Scientist: A methionine in one of the target's loops touches both a strand and a helix of our starting minibinder. The target is 7,8-dihydroneopterin aldolase from Mariprofundus erugo: MIEGLEIATVIGIYDWERDIQQRIRLDIEMLWDISKAAASDDIRDALDYHAITTRLLEYVESASFGLIESLAEGCAGIILNEFSVPWLRLKLSKPLPDLGMKHAAIVIERGVLPG

The 94-residue binder starts as: SPRAVVDISRDPDGGLDYEVTFRIDDGLEMFFTPDIDPDASEPEAIEALETFHEGALSILEEDAEEHGLSEEEVEEMREAIEAGHEEAVEIVES

Predicted structure:
Amino acid sequence: MIEGLEIATVIGIYDWERDIQQRIRLDIEMLWDISKAAASDDIRDALDYHAITTRLLEYVESASFGLIESLAEGCAGIILNEFSVPWLRLKLSKPLPDLGMKHAAIVIERGVLPG
Amino acid sequence: SPRAVVDISRDPDGGLDYEVTFRIDDGLEMFFTPDIDPDASEPEAIEALETFHEGALSILEEDAEEHGLSEEEVEEMREAIEAGHEEAVEIVES
Repeated sequence: MIEGLEIATVIGIYDWERDIQQRIRLDIEMLWDISKAAASDDIRDALDYHAITTRLLEYVESASFGLIESLAEGCAGIILNEFSVPWLRLKLSKPLPDLGMKHAAIVIERGVLPG
Repeated sequence: SPRAVVDISRDPDGGLDYEVTFRIDDGLEMFFTPDIDPDASEPEAIEALETFHEGALSILEEDAEEHGLSEEEVEEMREAIEAGHEEAVEIVES
């Protein structure tokens, strides 16, 4: 699980938001099949949280989305597709002072839980 | 089905505890809380609530387009948001 990952990014649709970086917070719960890593004793078969965190930092810092939904979906897509994570729940939160919001958060759940 | 859920109460200190949740589908929820200065005067608190209300409605319009919400779903969510706003204002004014 990744908790409290804070990253600066350009986010928002208003002109002034395009010119500044704002801090967002990511909290990510992921499922991973540990059986293969345990059987092989190979780091490539284990979930590499450091690699995921590094990739998300790169992606989010270079992003300039208008909507937090778009940013959250992009982050989820990276984890699901580039790291082959079968399922995640991702929370992205930030203040939205121009909309009068102390906190705004989006929670997305993607992938397939083992049934 | 998509819906808005509004949670409003007076907290133990006499302040406002207010959250709007949009439940778009099983894998998508959004949560919003107003930015009200604890030291705000009543007019300042009302102004903050009005800004928050307009913000929530703006996000609903964006979500309606992006997620293909029906006119009936949007109207029900709008009614919930409006009812919550009226209740929040009454609490601040009491």

Colleague: That is target Met101. Beside it, the binder's third strand pairs with the target's strand around Ala105. These structures and all effects on binding are model predictions, with nothing measured.

Scientist: Binder Gly55, in the first helix, grazes target Leu99 and Met101, and Glu62 grazes target Ile13. How does glycine 55 to phenylalanine, with glutamate 62 to leucine, look?

Colleague: Poor; predicted binding deteriorates. Phe55 packs against target Leu96, Leu99 and Met101, but binder Thr33, Thr51 and Ile59 lose contacts. The ring may crowd a close fit.

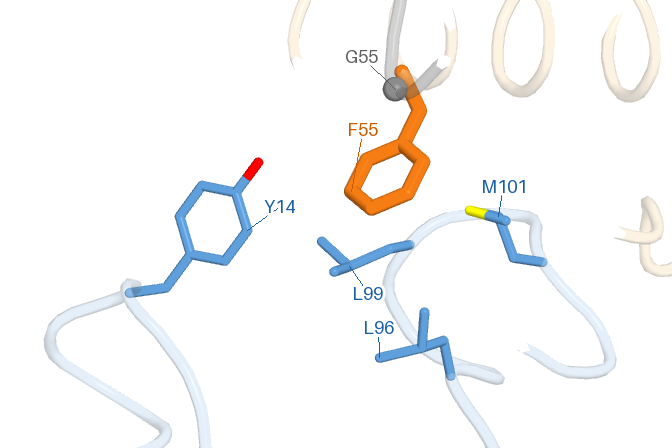
Glycine 55 to phenylalanine near Leu96, Leu99 and Met101, with the old side chain gray, the new orange and target residues blue. Throughout, dashed lines are the polar contacts of just the one model drawn; some don't hold up in repeat predictions, and the text doesn't count them.

Scientist: Binder Gly27 hydrogen-bonds to target Glu109 and Arg110, Phe52 contacts Met101, and His67 brushes Glu69. True or false: glycine 27 to methionine, phenylalanine 52 to histidine and histidine 67 to asparagine weaken binding.

Colleague: True, predicted binding is far weaker. No reliable arrangement emerges, so contacts cannot explain it.

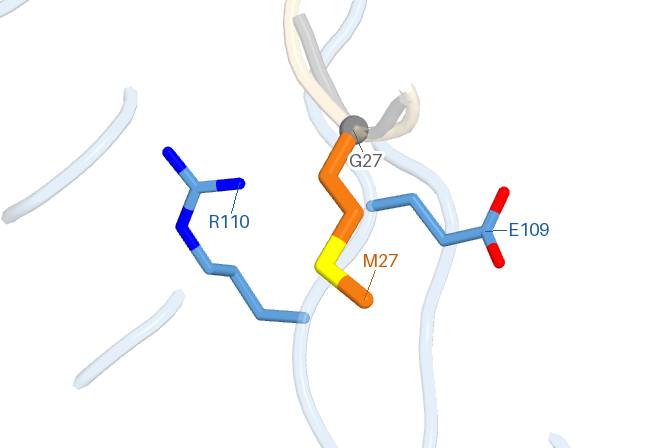
Glycine 27 to methionine, near target Glu109 and Arg110.

Scientist: Binder Leu28 rests on target Ile106, and Glu66 sits near the like-charged Glu69. Do leucine 28 to tryptophan and glutamate 66 to aspartate reduce affinity?

Colleague: No, predicted affinity seems steady. Trp28 adds target Glu69 and Ile108, while Asp66 has no lasting contact. There is apparently room for bulk at 28.

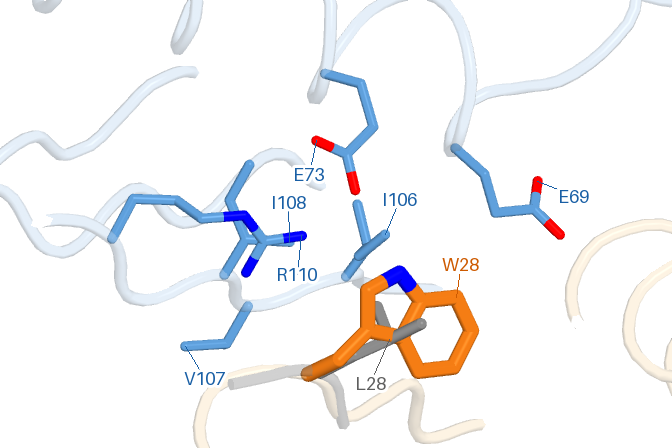
Leucine 28 to tryptophan, near target Glu69, Ile106 and Ile108.

Scientist: Back to binder Gly55, by target Leu99 and Met101, and Glu66, by Glu69. Should I expect glycine 55 to valine and glutamate 66 to glutamine to leave binding intact?

Colleague: Expect a large change for the worse. Val55 meets target Met101 and Gln66 hydrogen-bonds to Glu69, but the contacts lost with Phe55 vanish again, suggesting little room at 55.

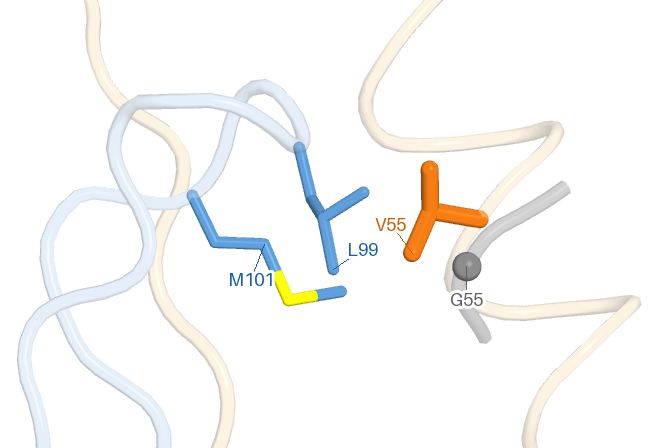
Glycine 55 to valine, near target Leu99 and Met101.

Scientist: Binder Phe31 pairs with target Ala105 and packs against Val107; Asp63 lies near Glu69. Judge phenylalanine 31 to glutamate with aspartate 63 to tyrosine: does binding drop?

Colleague: No, it climbs in the prediction, making this the running best. Glu31 keeps those contacts and adds a salt bridge to target Lys91. Tyr63 barely reaches Glu69 but removes a likely repulsion. Either could help.

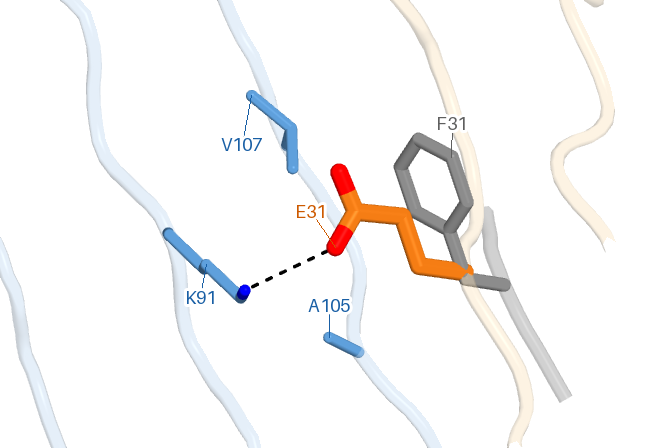
Phenylalanine 31 to glutamate, near target Lys91, Ala105 and Val107.

Scientist: Binder Glu29 pairs with target Val107, Phe32 contacts Met101 and Ala104, and Phe52 contacts Gly100 and Met101. How do glutamate 29 to arginine, phenylalanine 32 to leucine and phenylalanine 52 to tyrosine look?

Colleague: Promising: predicted binding improves, and all three join the running best. Arg29 packs against target Val107 and forms a salt bridge with Glu109. Leu32 keeps its partners, and Tyr52 keeps Met101. The charge reversal plausibly helps, though it isn't isolated.

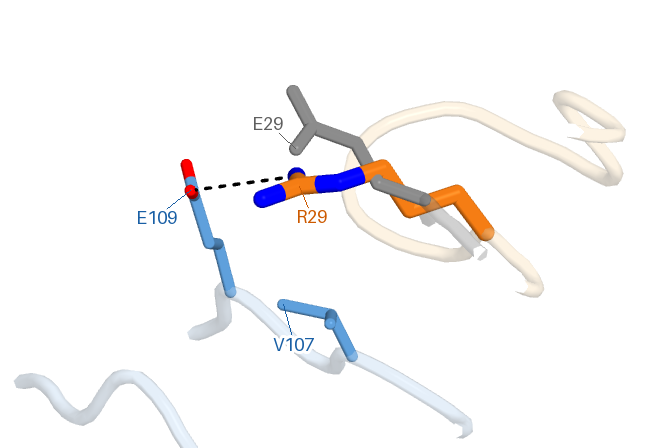
Glutamate 29 to arginine, near target Val107 and Glu109.

Scientist: Binder Gly27 pairs with target Glu109, and Thr33 with Lys102 and His103. True or false: glycine 27 to arginine with threonine 33 to valine weakens binding.

Colleague: False; predicted binding barely shifts. Arg27 adds hydrogen bonds but approaches the positive target Arg110, perhaps cancelling the benefit. Val33, shaped like threonine, preserves the pairing.

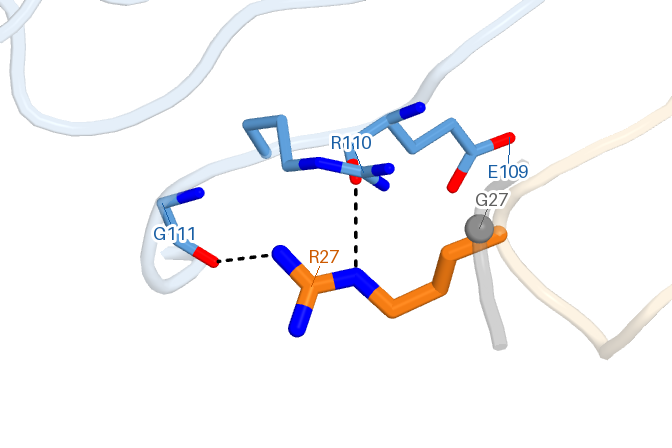
Glycine 27 to arginine, near target Glu109, Arg110 and Gly111.

Scientist: Binder Arg29 bridges to target Glu109, and Leu32 contacts Met101 and Ala104. Do arginine 29 to lysine and leucine 32 to histidine reduce affinity?

Colleague: Yes, predicted affinity falls sharply. Lys29 keeps the charge but loses the salt bridge, perhaps lacking reach. His32 keeps its partners, but a polar ring probably suits that greasy patch poorly.

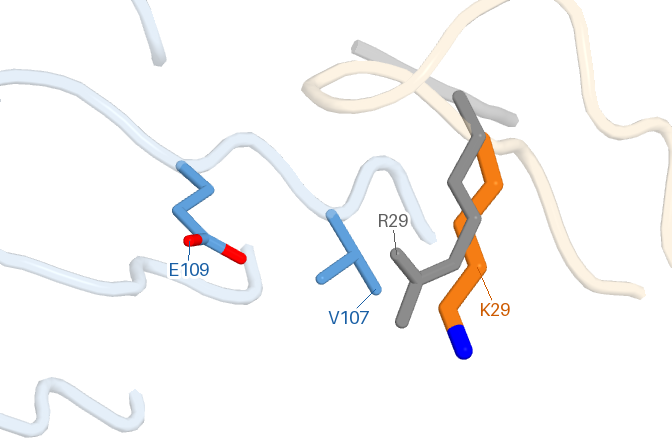
Arginine 29 to lysine, near target Val107 and Glu109.

Scientist: Binder Ile59 lies against target Leu99 and Met101; Tyr63 now has no stable contact. Should isoleucine 59 to leucine and tyrosine 63 to phenylalanine change binding?

Colleague: They should leave it intact, by the prediction. Leu59 covers the same residues and Phe63 only skims target Glu69, as befits conservative swaps.

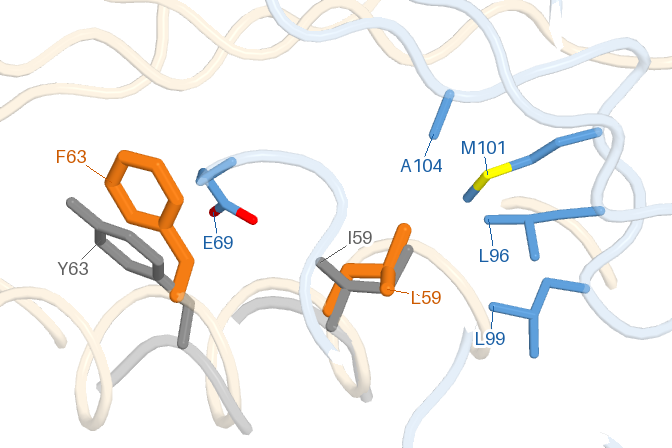
Isoleucine 59 to leucine and tyrosine 63 to phenylalanine, near target Glu69, Leu99 and Met101.

Scientist: Binder Arg29 holds target Glu109, Asp35 pairs with Gly100, and Tyr52 contacts Met101. Judge arginine 29 to serine, aspartate 35 to glycine and tyrosine 52 to lysine: does binding drop?

Colleague: Yes, it drops steeply in the model, with no trustworthy placement. Disturbing several anchors together may be too much.

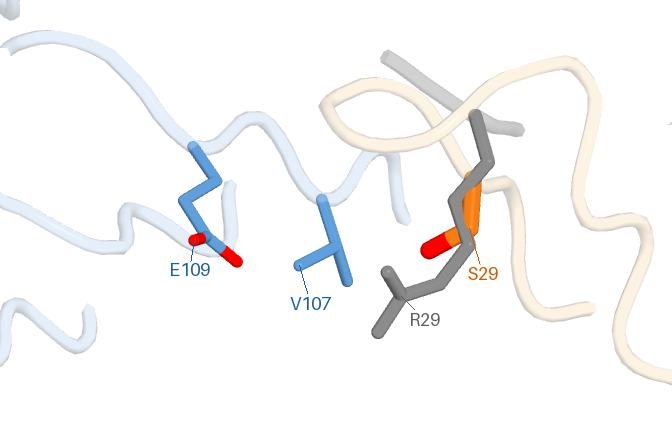
Arginine 29 to serine, near target Val107 and Glu109.

Scientist: Binder Arg29 and Glu31 bridge to target Glu109 and Lys91. How does arginine 29 to glutamine with glutamate 31 to phenylalanine look?

Colleague: Poor; modelled binding deteriorates. Backbone pairing survives, but both salt bridges go, which suggests the charges matter.

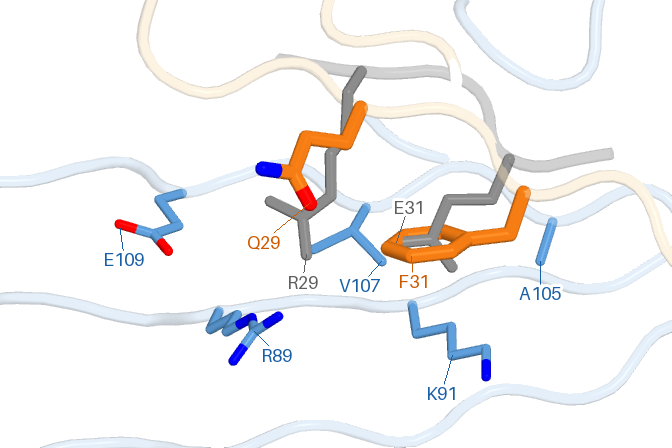
Glutamate 31 to phenylalanine and arginine 29 to glutamine, near target Lys91, Val107 and Glu109.

Scientist: Again, binder Gly27 pairs with target Glu109, and Thr33 with Lys102 and His103. True or false: glycine 27 to isoleucine with threonine 33 to asparagine weakens binding.

Colleague: True, it is predicted to be much weaker. Both retain their pairing, and although binder Leu28 loses target Ile108, that also happened harmlessly with Arg27 and Val33. The contacts don't explain this.

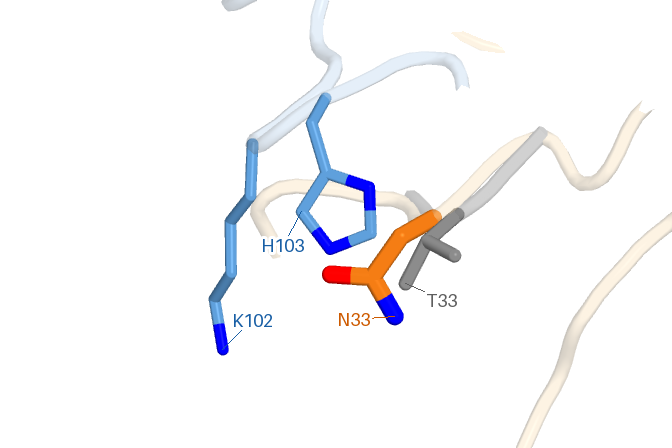
Threonine 33 to asparagine, near target Lys102 and His103.

Scientist: Binder Glu31 reaches target Lys91 and Val107, while Glu62 brushes Tyr14. Do glutamate 31 to aspartate and glutamate 62 to leucine reduce affinity?

Colleague: Yes, computed affinity decreases. Leu62 gains target Ile13, but Asp31 loses both Lys91 and Val107. It is probably too short.

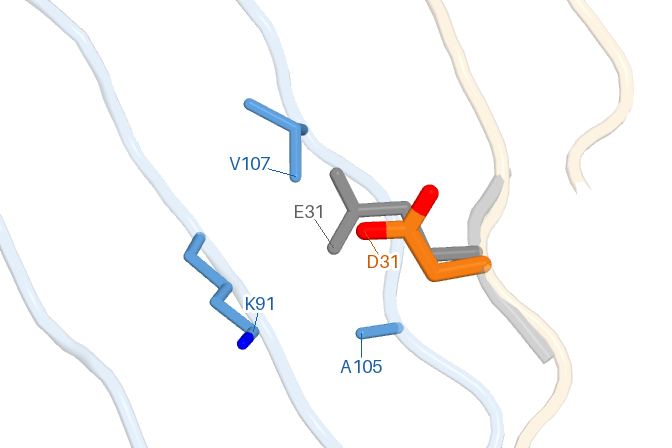
Glutamate 31 to aspartate, near target Lys91, Ala105 and Val107.

Scientist: Binder Met30 rests on target Ile106, and Leu32 on Met101 and Ala104. Should I expect methionine 30 to glutamine and leucine 32 to lysine to change binding?

Colleague: Expect it to be far worse, with no dependable complex predicted. Burying polar groups against hydrophobic residues is the likely cost.

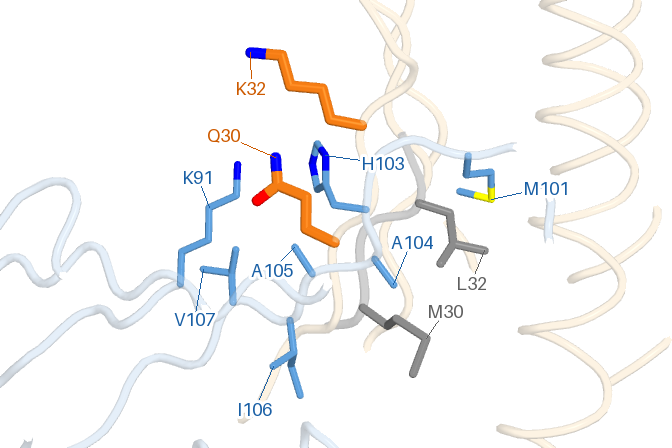
Methionine 30 to glutamine and leucine 32 to lysine, near target Met101, Ala104 and Ile106.

Scientist: Binder Glu31 bridges to target Lys91, and Thr33 sits against His103. Judge glutamate 31 to phenylalanine with threonine 33 to valine: does binding drop?

Colleague: Yes, the prediction drops. Phe31 packs against target Ala105 and Val107 but cannot bridge to Lys91. Val33 keeps its contacts and seemed tolerated earlier, so the lost charge is the likelier cause.

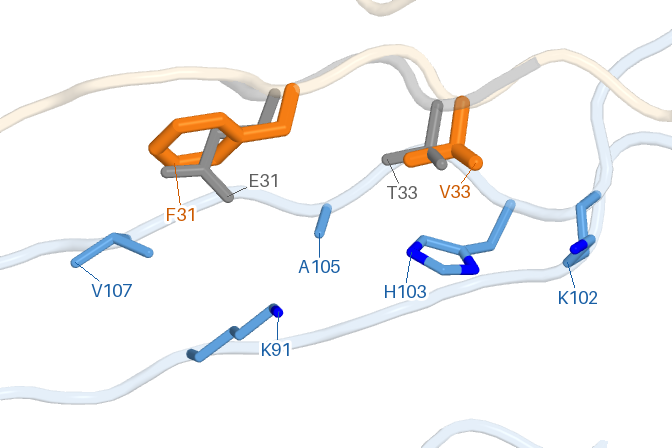
Glutamate 31 to phenylalanine and threonine 33 to valine, near target Lys91, His103 and Val107.

Scientist: Binder Arg29 contacts target Val107 and Glu109, Met30 contacts Ile106, and Leu32 contacts Met101 and Ala104. How do arginine 29 to isoleucine, methionine 30 to alanine and leucine 32 to methionine look?

Colleague: Very poor; predicted binding deteriorates greatly. Ile29 keeps only backbone pairing, Ala30 hardly reaches target Ile106, and Met32 loses Ala104. The losses probably add up.

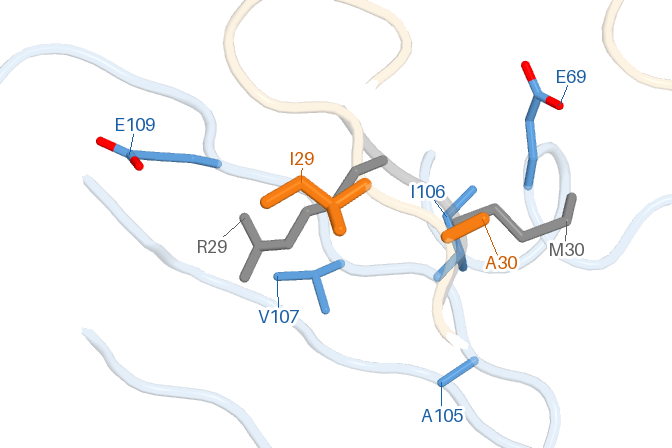
Arginine 29 to isoleucine and methionine 30 to alanine, near target Ile106, Val107 and Glu109.

Scientist: Binder Met30 touches target Ile106, Glu31 holds Lys91, and Tyr52 touches Met101. True or false: methionine 30 to glycine, glutamate 31 to serine and tyrosine 52 to leucine weaken binding.

Colleague: True, far weaker in the model, which finds no convincing fit. Smaller side chains presumably give up packing and charge, and glycine may loosen the strand.

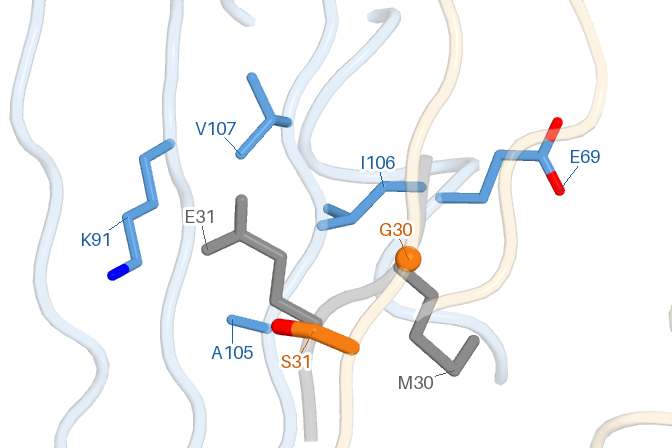
Glutamate 31 to serine and methionine 30 to glycine, near target Lys91, Ile106 and Val107.

Scientist: Which design is best overall?

Colleague: The one carrying Arg29, Glu31, Leu32, Tyr52 and Tyr63, predicted to bind far better than the start: SPRAVVDISRDPDGGLDYEVTFRIDDGLRMELTPDIDPDASEPEAIEALETYHEGALSILEEYAEEHGLSEEEVEEMREAIEAGHEEAVEIVES

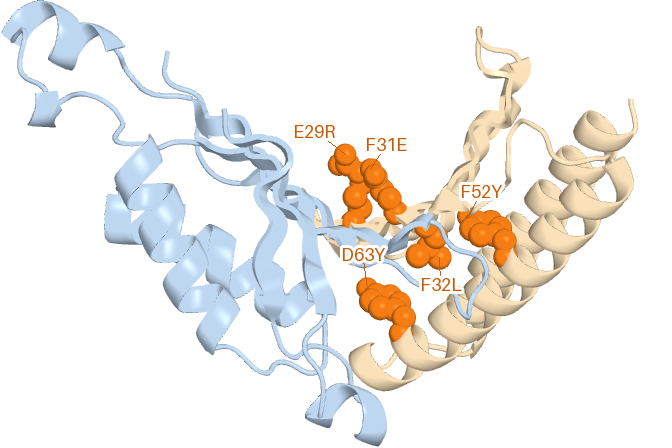
The final complex, target pale blue and binder pale orange, with side chains that differ from the start as orange spheres.

Scientist: What does this target want from a binder?

Colleague: The predictions favor backbone pairing from binder positions 27 to 35, with long, charged side chains on one face: Arg29 for target Glu109 and Glu31 for target Lys91. On the other face they favor hydrophobic Met30 against target Ile106 and Leu32 against Met101 and Ala104. The binder's helix covers Met101 with an aromatic at 52 and isoleucine or leucine at 59.

They disfavor bulk at 55, polar residues at 30 and 32, and shortening or neutralizing 29 and 31. Every variant combines mutations, so these individual preferences remain inferences.